# Tuning a nanobody against the flagellar chaperone FliS

The starting design was a nanobody (VHH) whose three CDR loops lay across a mostly helical face of FliS, a flagellar secretion chaperone from Paenibacillaceae. No affinity measurements support these outcomes; they are predictions, as are the structures.

Target sequence: MIYSPYQKYQQAQAQTASKSKLLIMLYDGAIRFVKAGIEGIEERNYEKANNNLCKAQAIIHELISSLNFDYPISKELLTMYEYMLHCLIESNIRKNKEKAEEALEYIVDLRETWMQVTKMPGAVGEA

Starting nanobody: QVQLQESGGGLVQPGGSLRLSCAASGTDYGLKFMGWYRQAPGKERELVASIFGRNFTNYAESVEGRFTISRDNVKNTLYLQMNSLKPEDTAMYYCRDLITGSWGQGTQVTVSS

Residues are numbered sequentially along each chain, rather than by an antibody scheme. In CDR1, F33 nestled against FliS I73, L110, T113 and W114. The nanobody's D28 and Y29 touched FliS M120 and V117, respectively, while its K32 lay on FliS T113 and hydrogen-bonded to Q116.

In CDR2, S50 hydrogen-bonded to FliS E76, R54 made a backbone hydrogen bond with FliS D109, and F52 and F56 both met FliS M80. In CDR3, R96 and L98 rested on FliS P72, and I99 on FliS W114 and V117. Each mutant was built from and compared with the incumbent, the best design so far.

## 1. G53→L

G53→L in CDR2 left predicted affinity about the same. Glycine had only grazed FliS D109 and T113, whereas leucine settled against M80, D109 and L110. There was apparently room for a nonpolar side chain, but filling it brought no clear benefit, and the starting design remained the incumbent.

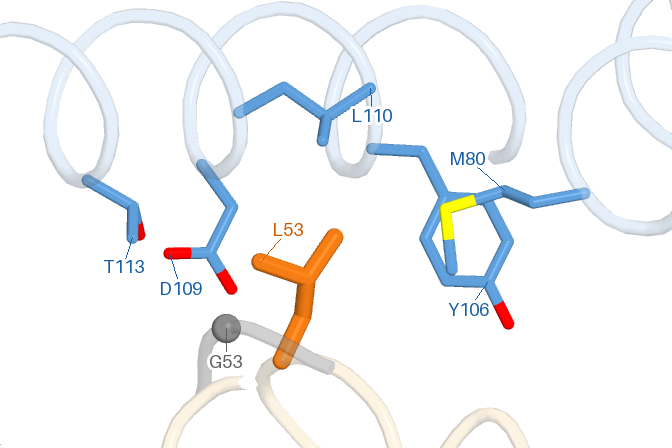
G53→L near FliS M80, D109 and L110, with the old side chain gray, the new one orange and target residues blue. Throughout, dashed lines are the polar contacts of just the one model drawn; the text follows the consensus of the predictions, so the two can differ.

## 2. Y29→K/L98→G

Y29→K/L98→G, in CDR1 and CDR3, caused a large predicted loss. Tyrosine had covered FliS V117, and leucine P72 and I73; the mutant could not be placed reliably. Losing hydrophobic contact is a plausible cause, though the two edits' effects cannot be separated.

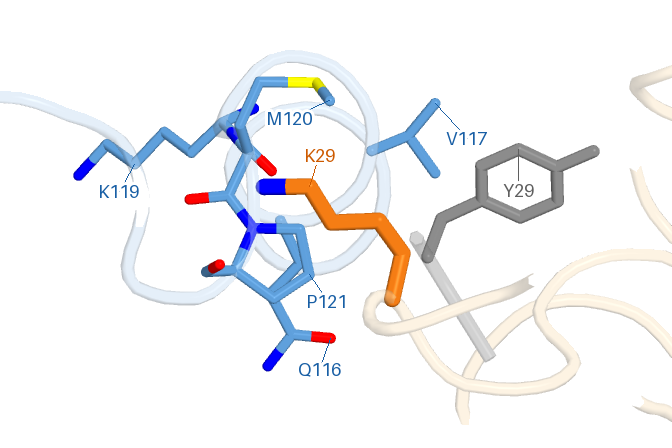
Y29→K, laid onto the earlier design's pose, near FliS V117 and M120.

## 3. R96→E

With R96→E in CDR3, predicted affinity was far lower. Arginine had leaned on FliS P72, and the glutamate mutant had no dependable pose. The edit shortened the side chain and reversed its charge, but the proline contact alone does not explain so large an effect.

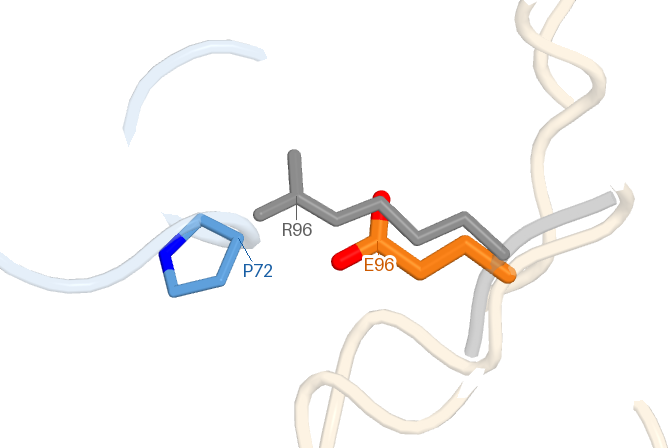
R96→E beside FliS P72.

## 4. Y29→K/F56→N

Y29→K/F56→N was computed to be strongly unfavorable. Tyrosine had touched FliS V117, and phenylalanine had spanned T79, M80, Y83 and Y106. With both rings replaced by polar groups, the binding mode became uncertain. Y29→K also appeared in mutant 2 but was never tested alone, so its share is unknown.

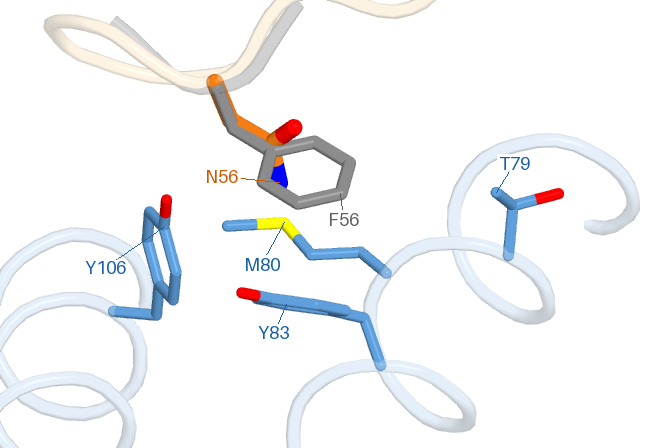
F56→N, superposed on the earlier design's pose, with FliS T79, M80, Y83 and Y106.

## 5. Y29→T/F33→L

The CDR1 pair Y29→T/F33→L made a much poorer predicted binder. No trustworthy pose emerged. The smaller side chains may have failed to cover FliS V117 and the patch formed by I73, L110, T113 and W114, although neither edit was isolated.

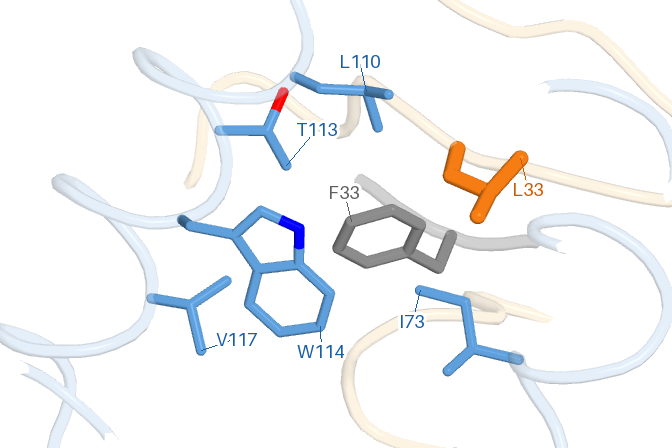
F33→L among FliS I73, L110, T113 and W114.

## 6. F56→W

F56→W in CDR2 brought a predicted gain, and this mutant became the incumbent. Tryptophan met the same FliS residues as phenylalanine: T79, M80, Y83 and Y106. Its broader ring probably covered this methionine and tyrosine surface more fully, improving the fit without new partners.

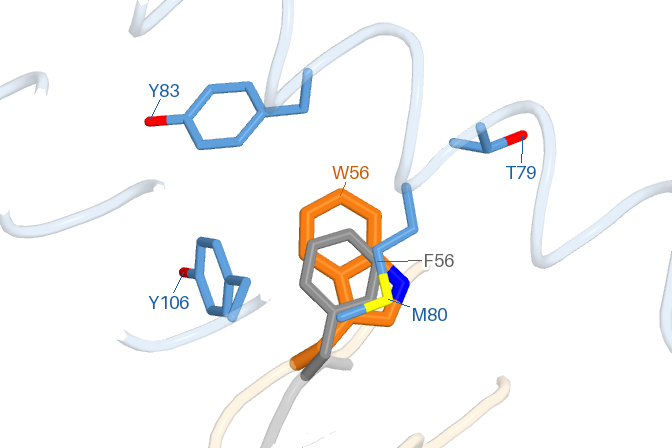
F56→W against FliS T79, M80, Y83 and Y106.

## 7. G53→S

After G53→S, predicted affinity decreased sharply. Serine pressed on FliS D109, which glycine had only brushed. Elsewhere, the nanobody's framework L47 and CDR2 S50 lost their packing against FliS E76, while its L98 gained that contact. This suggests that even a small side chain here could disturb how the nanobody sat.

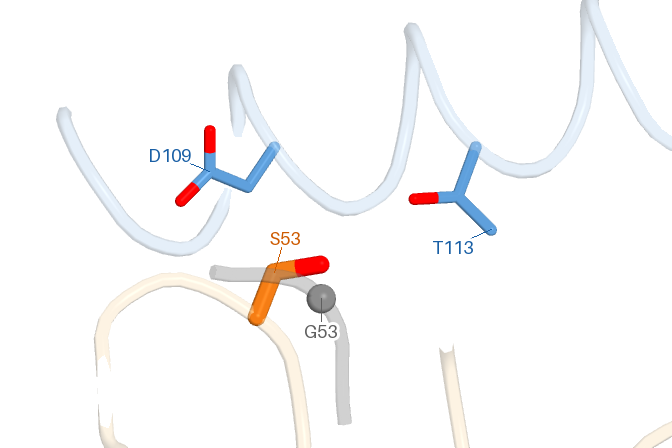
G53→S next to FliS D109 and T113.

## 8. Y29→W/F33→E

Predicted affinity was much lower for Y29→W/F33→E. In the incumbent, tyrosine touched FliS V117 and M120, and phenylalanine lay against I73, L110, T113 and W114; the mutant's placement was unresolved. Burying a carboxylate in that largely nonpolar patch would be costly, but the new tryptophan may also have contributed.

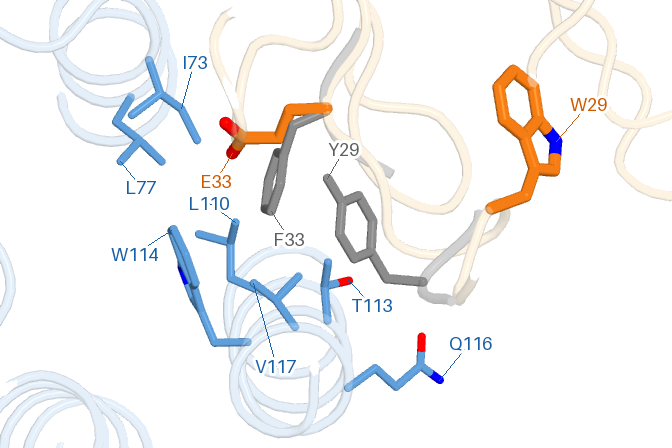
Y29→W/F33→E, laid onto the earlier design's pose, near FliS I73, L110, W114 and V117.

## 9. N58→F

N58→F in CDR2 produced a large predicted loss. Asparagine had hydrogen-bonded to FliS E76 in the incumbent, and no reliable complex was found for the mutant. Phenylalanine cannot donate that bond, and its bulk may have crowded the carboxylate.

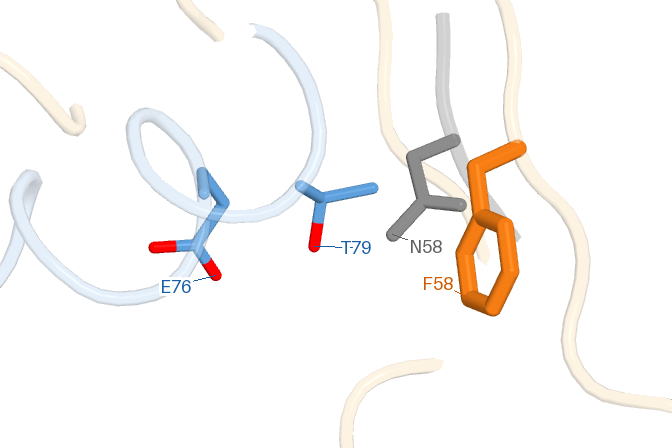
N58→F near FliS E76 and T79.

## 10. G53→Q

G53→Q was computed to be unfavorable. Unlike glycine, glutamine lay firmly against FliS D109 and hydrogen-bonded to its backbone and to T113. The nanobody's R54 also reached FliS Y106. The new bonds perhaps failed to repay the cost of stripping water from a polar group, which would fit leucine being tolerated here while serine was not.

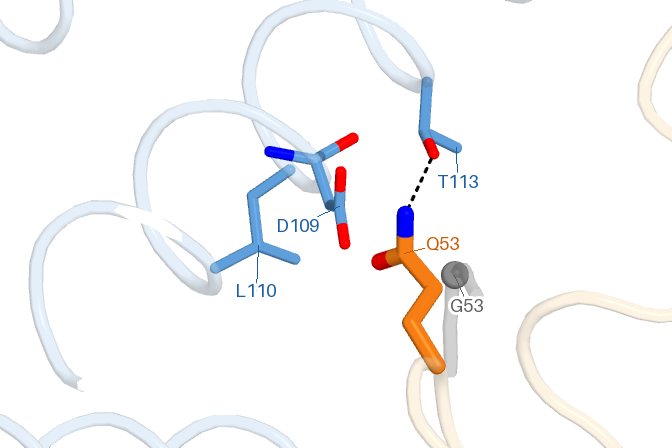
G53→Q with FliS D109, L110 and T113.

## 11. F33→Y

F33→Y gave a poorer predicted binder. Tyrosine kept contact with FliS I73, L110 and T113 and added a hydrogen bond to T113, but no longer touched W114. The nanobody's Y29 also parted from FliS V117. The hydroxyl seems to have cost more in nonpolar packing than its bond returned.

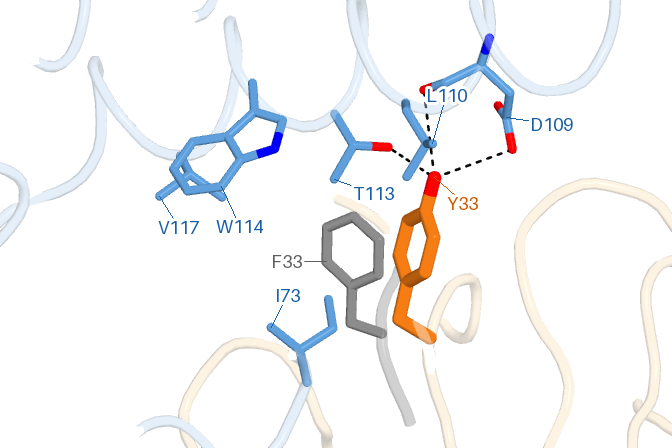
F33→Y among FliS I73, L110, T113 and W114.

## 12. F52→Y

With F52→Y in CDR2, predicted affinity decreased steeply. Phenylalanine had fitted among FliS I73, E76, L77 and M80, whereas the tyrosine mutant could not be positioned with confidence. The site may lack the room or a suitable partner for an added hydroxyl.

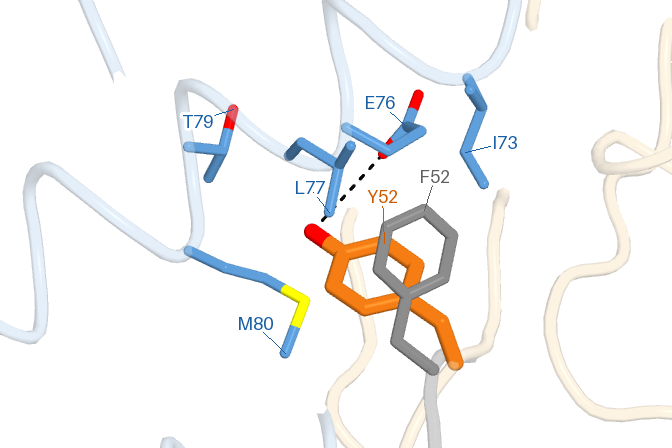
F52→Y near FliS I73, E76, L77 and M80.

## 13. K32→Y/N55→V

Predicted affinity increased with K32→Y/N55→V, and both edits were carried forward. In CDR1, tyrosine preserved lysine's contact with FliS T113 and hydrogen bond to Q116, and added packing against Q116. In CDR2, asparagine had hardly reached FliS Y106 and D109; valine rested on both and on E105, with a backbone hydrogen bond to D109.

The nanobody's F33 also gained FliS V117 and its R54 bonded to FliS Q116, while its Y29 lost FliS M120. Closer packing plausibly helped, but neither edit can take the credit alone.

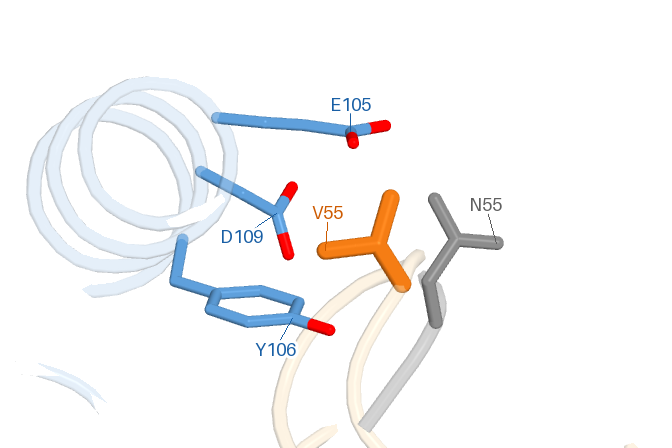
N55→V beside FliS E105, Y106 and D109.

## 14. F33→W

F33→W was computed to be highly unfavorable. The pose shifted: tryptophan kept FliS I73 and L110 but exchanged T113, W114 and V117 for E76, L77 and M80. The nanobody's F52 left FliS I73 and picked up D109, L110 and T113, while its Y29 and L47 lost contacts. The larger ring apparently could not fit without rearranging the interface.

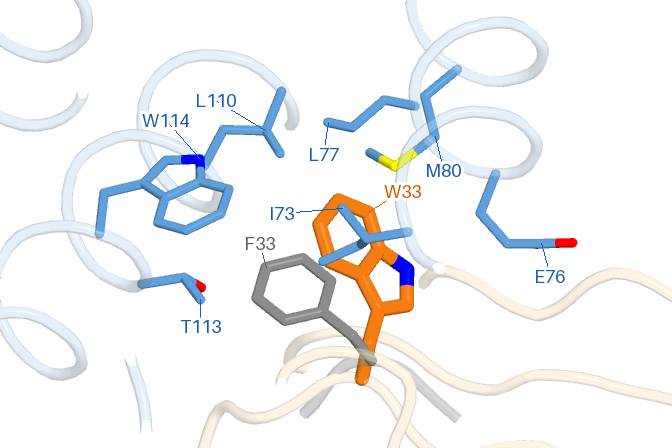
F33→W with FliS I73, E76, L77, M80 and L110.

## 15. F52→L

F52→L yielded a better predicted binder, which became the incumbent. Leucine gave up FliS I73 but retained E76, L77 and M80, and the nanobody's R54 gained packing against FliS D109 and T113. A smaller hydrophobic residue may have let CDR2 settle more closely, consistent with the predicted loss for the larger tyrosine.

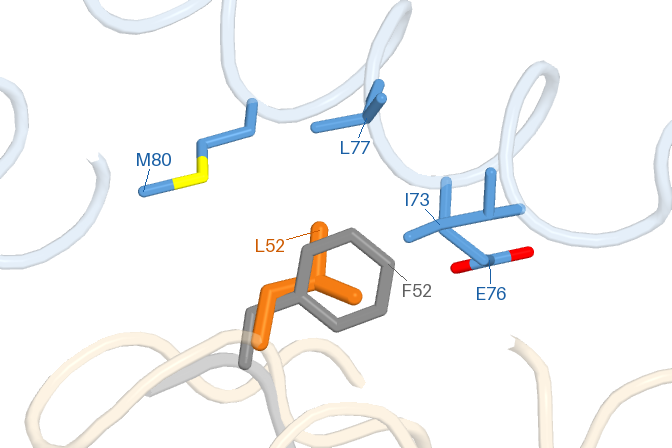
F52→L among FliS I73, E76, L77 and M80.

## 16. W56→V

W56→V led to far lower predicted affinity. Valine still reached FliS M80 and Y106 but fell short of T79 and Y83. The nanobody's L52 also lost FliS L77, and its R54 lost FliS T113. Together with mutant 6, this suggests that the site rewards a broad ring over hydrophobicity alone.

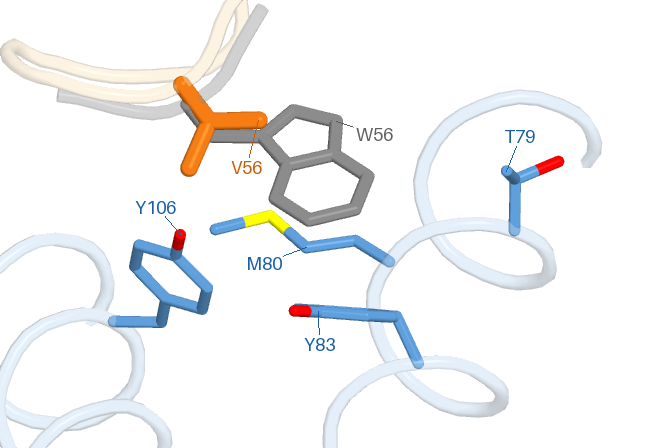
W56→V near FliS T79, M80, Y83 and Y106.

## 17. Y29→R/S50→L

Y29→R/S50→L resulted in a predicted loss. Arginine kept tyrosine's contact with FliS V117 and added M120. Leucine touched FliS E76 but could not supply serine's hydrogen bond; the nanobody's Y37 bonded to that glutamate instead, and its L47 lost contact with it. A poorer environment for the carboxylate is one explanation, though neither edit was tested separately.

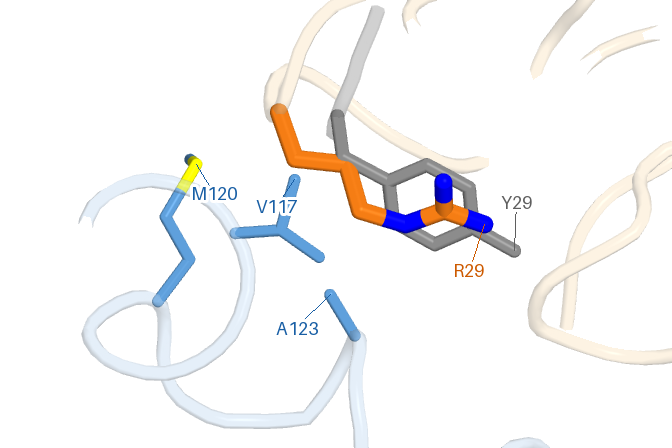
Y29→R beside FliS V117, M120 and A123.

## The resulting design and what FliS favors

The best design was mutant 15, carrying K32→Y/F52→L/N55→V/F56→W. Its predicted affinity was far higher than the starting design's, and its interface was modelled with confidence. In that model, the nanobody's D28 and R54 formed salt bridges with FliS K119 and D109, respectively, while its Y32 retained only the contact with FliS T113.

Final nanobody: QVQLQESGGGLVQPGGSLRLSCAASGTDYGLYFMGWYRQAPGKERELVASILGRVWTNYAESVEGRFTISRDNVKNTLYLQMNSLKPEDTAMYYCRDLITGSWGQGTQVTVSS

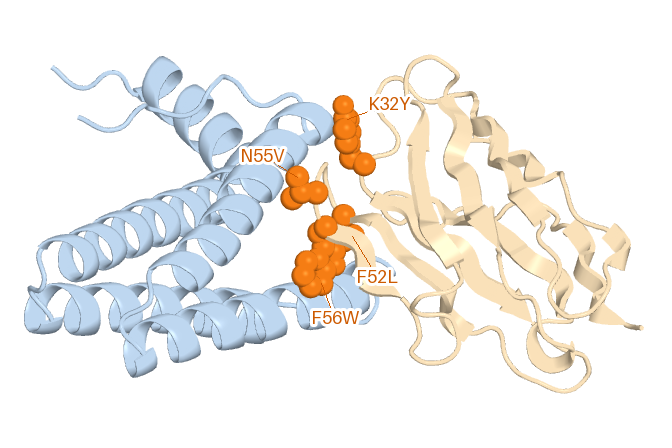
The final complex, with FliS pale blue, the nanobody pale orange and side chains that differ from the start as orange spheres.

The predictions favor hydrophobic side chains sized to each site. Nanobody position 33 suits phenylalanine against FliS I73, L110 and W114; position 52 suits leucine against FliS L77 and M80; and position 56 suits tryptophan across FliS T79, M80, Y83 and Y106. The nanobody's Y32 and V55 are supported as a pair.

Around that core, the predictions favor keeping the nanobody's R96 and its polar partners for FliS E76, namely N58 and probably S50. Keeping its Y29 and L98 also looks prudent, although that evidence comes only from paired edits. They argue against tyrosine or tryptophan at 33, tyrosine at 52, polar side chains at 53 and a small residue at 56. On this face of FliS, an extra hydrogen bond was no guarantee of higher predicted affinity.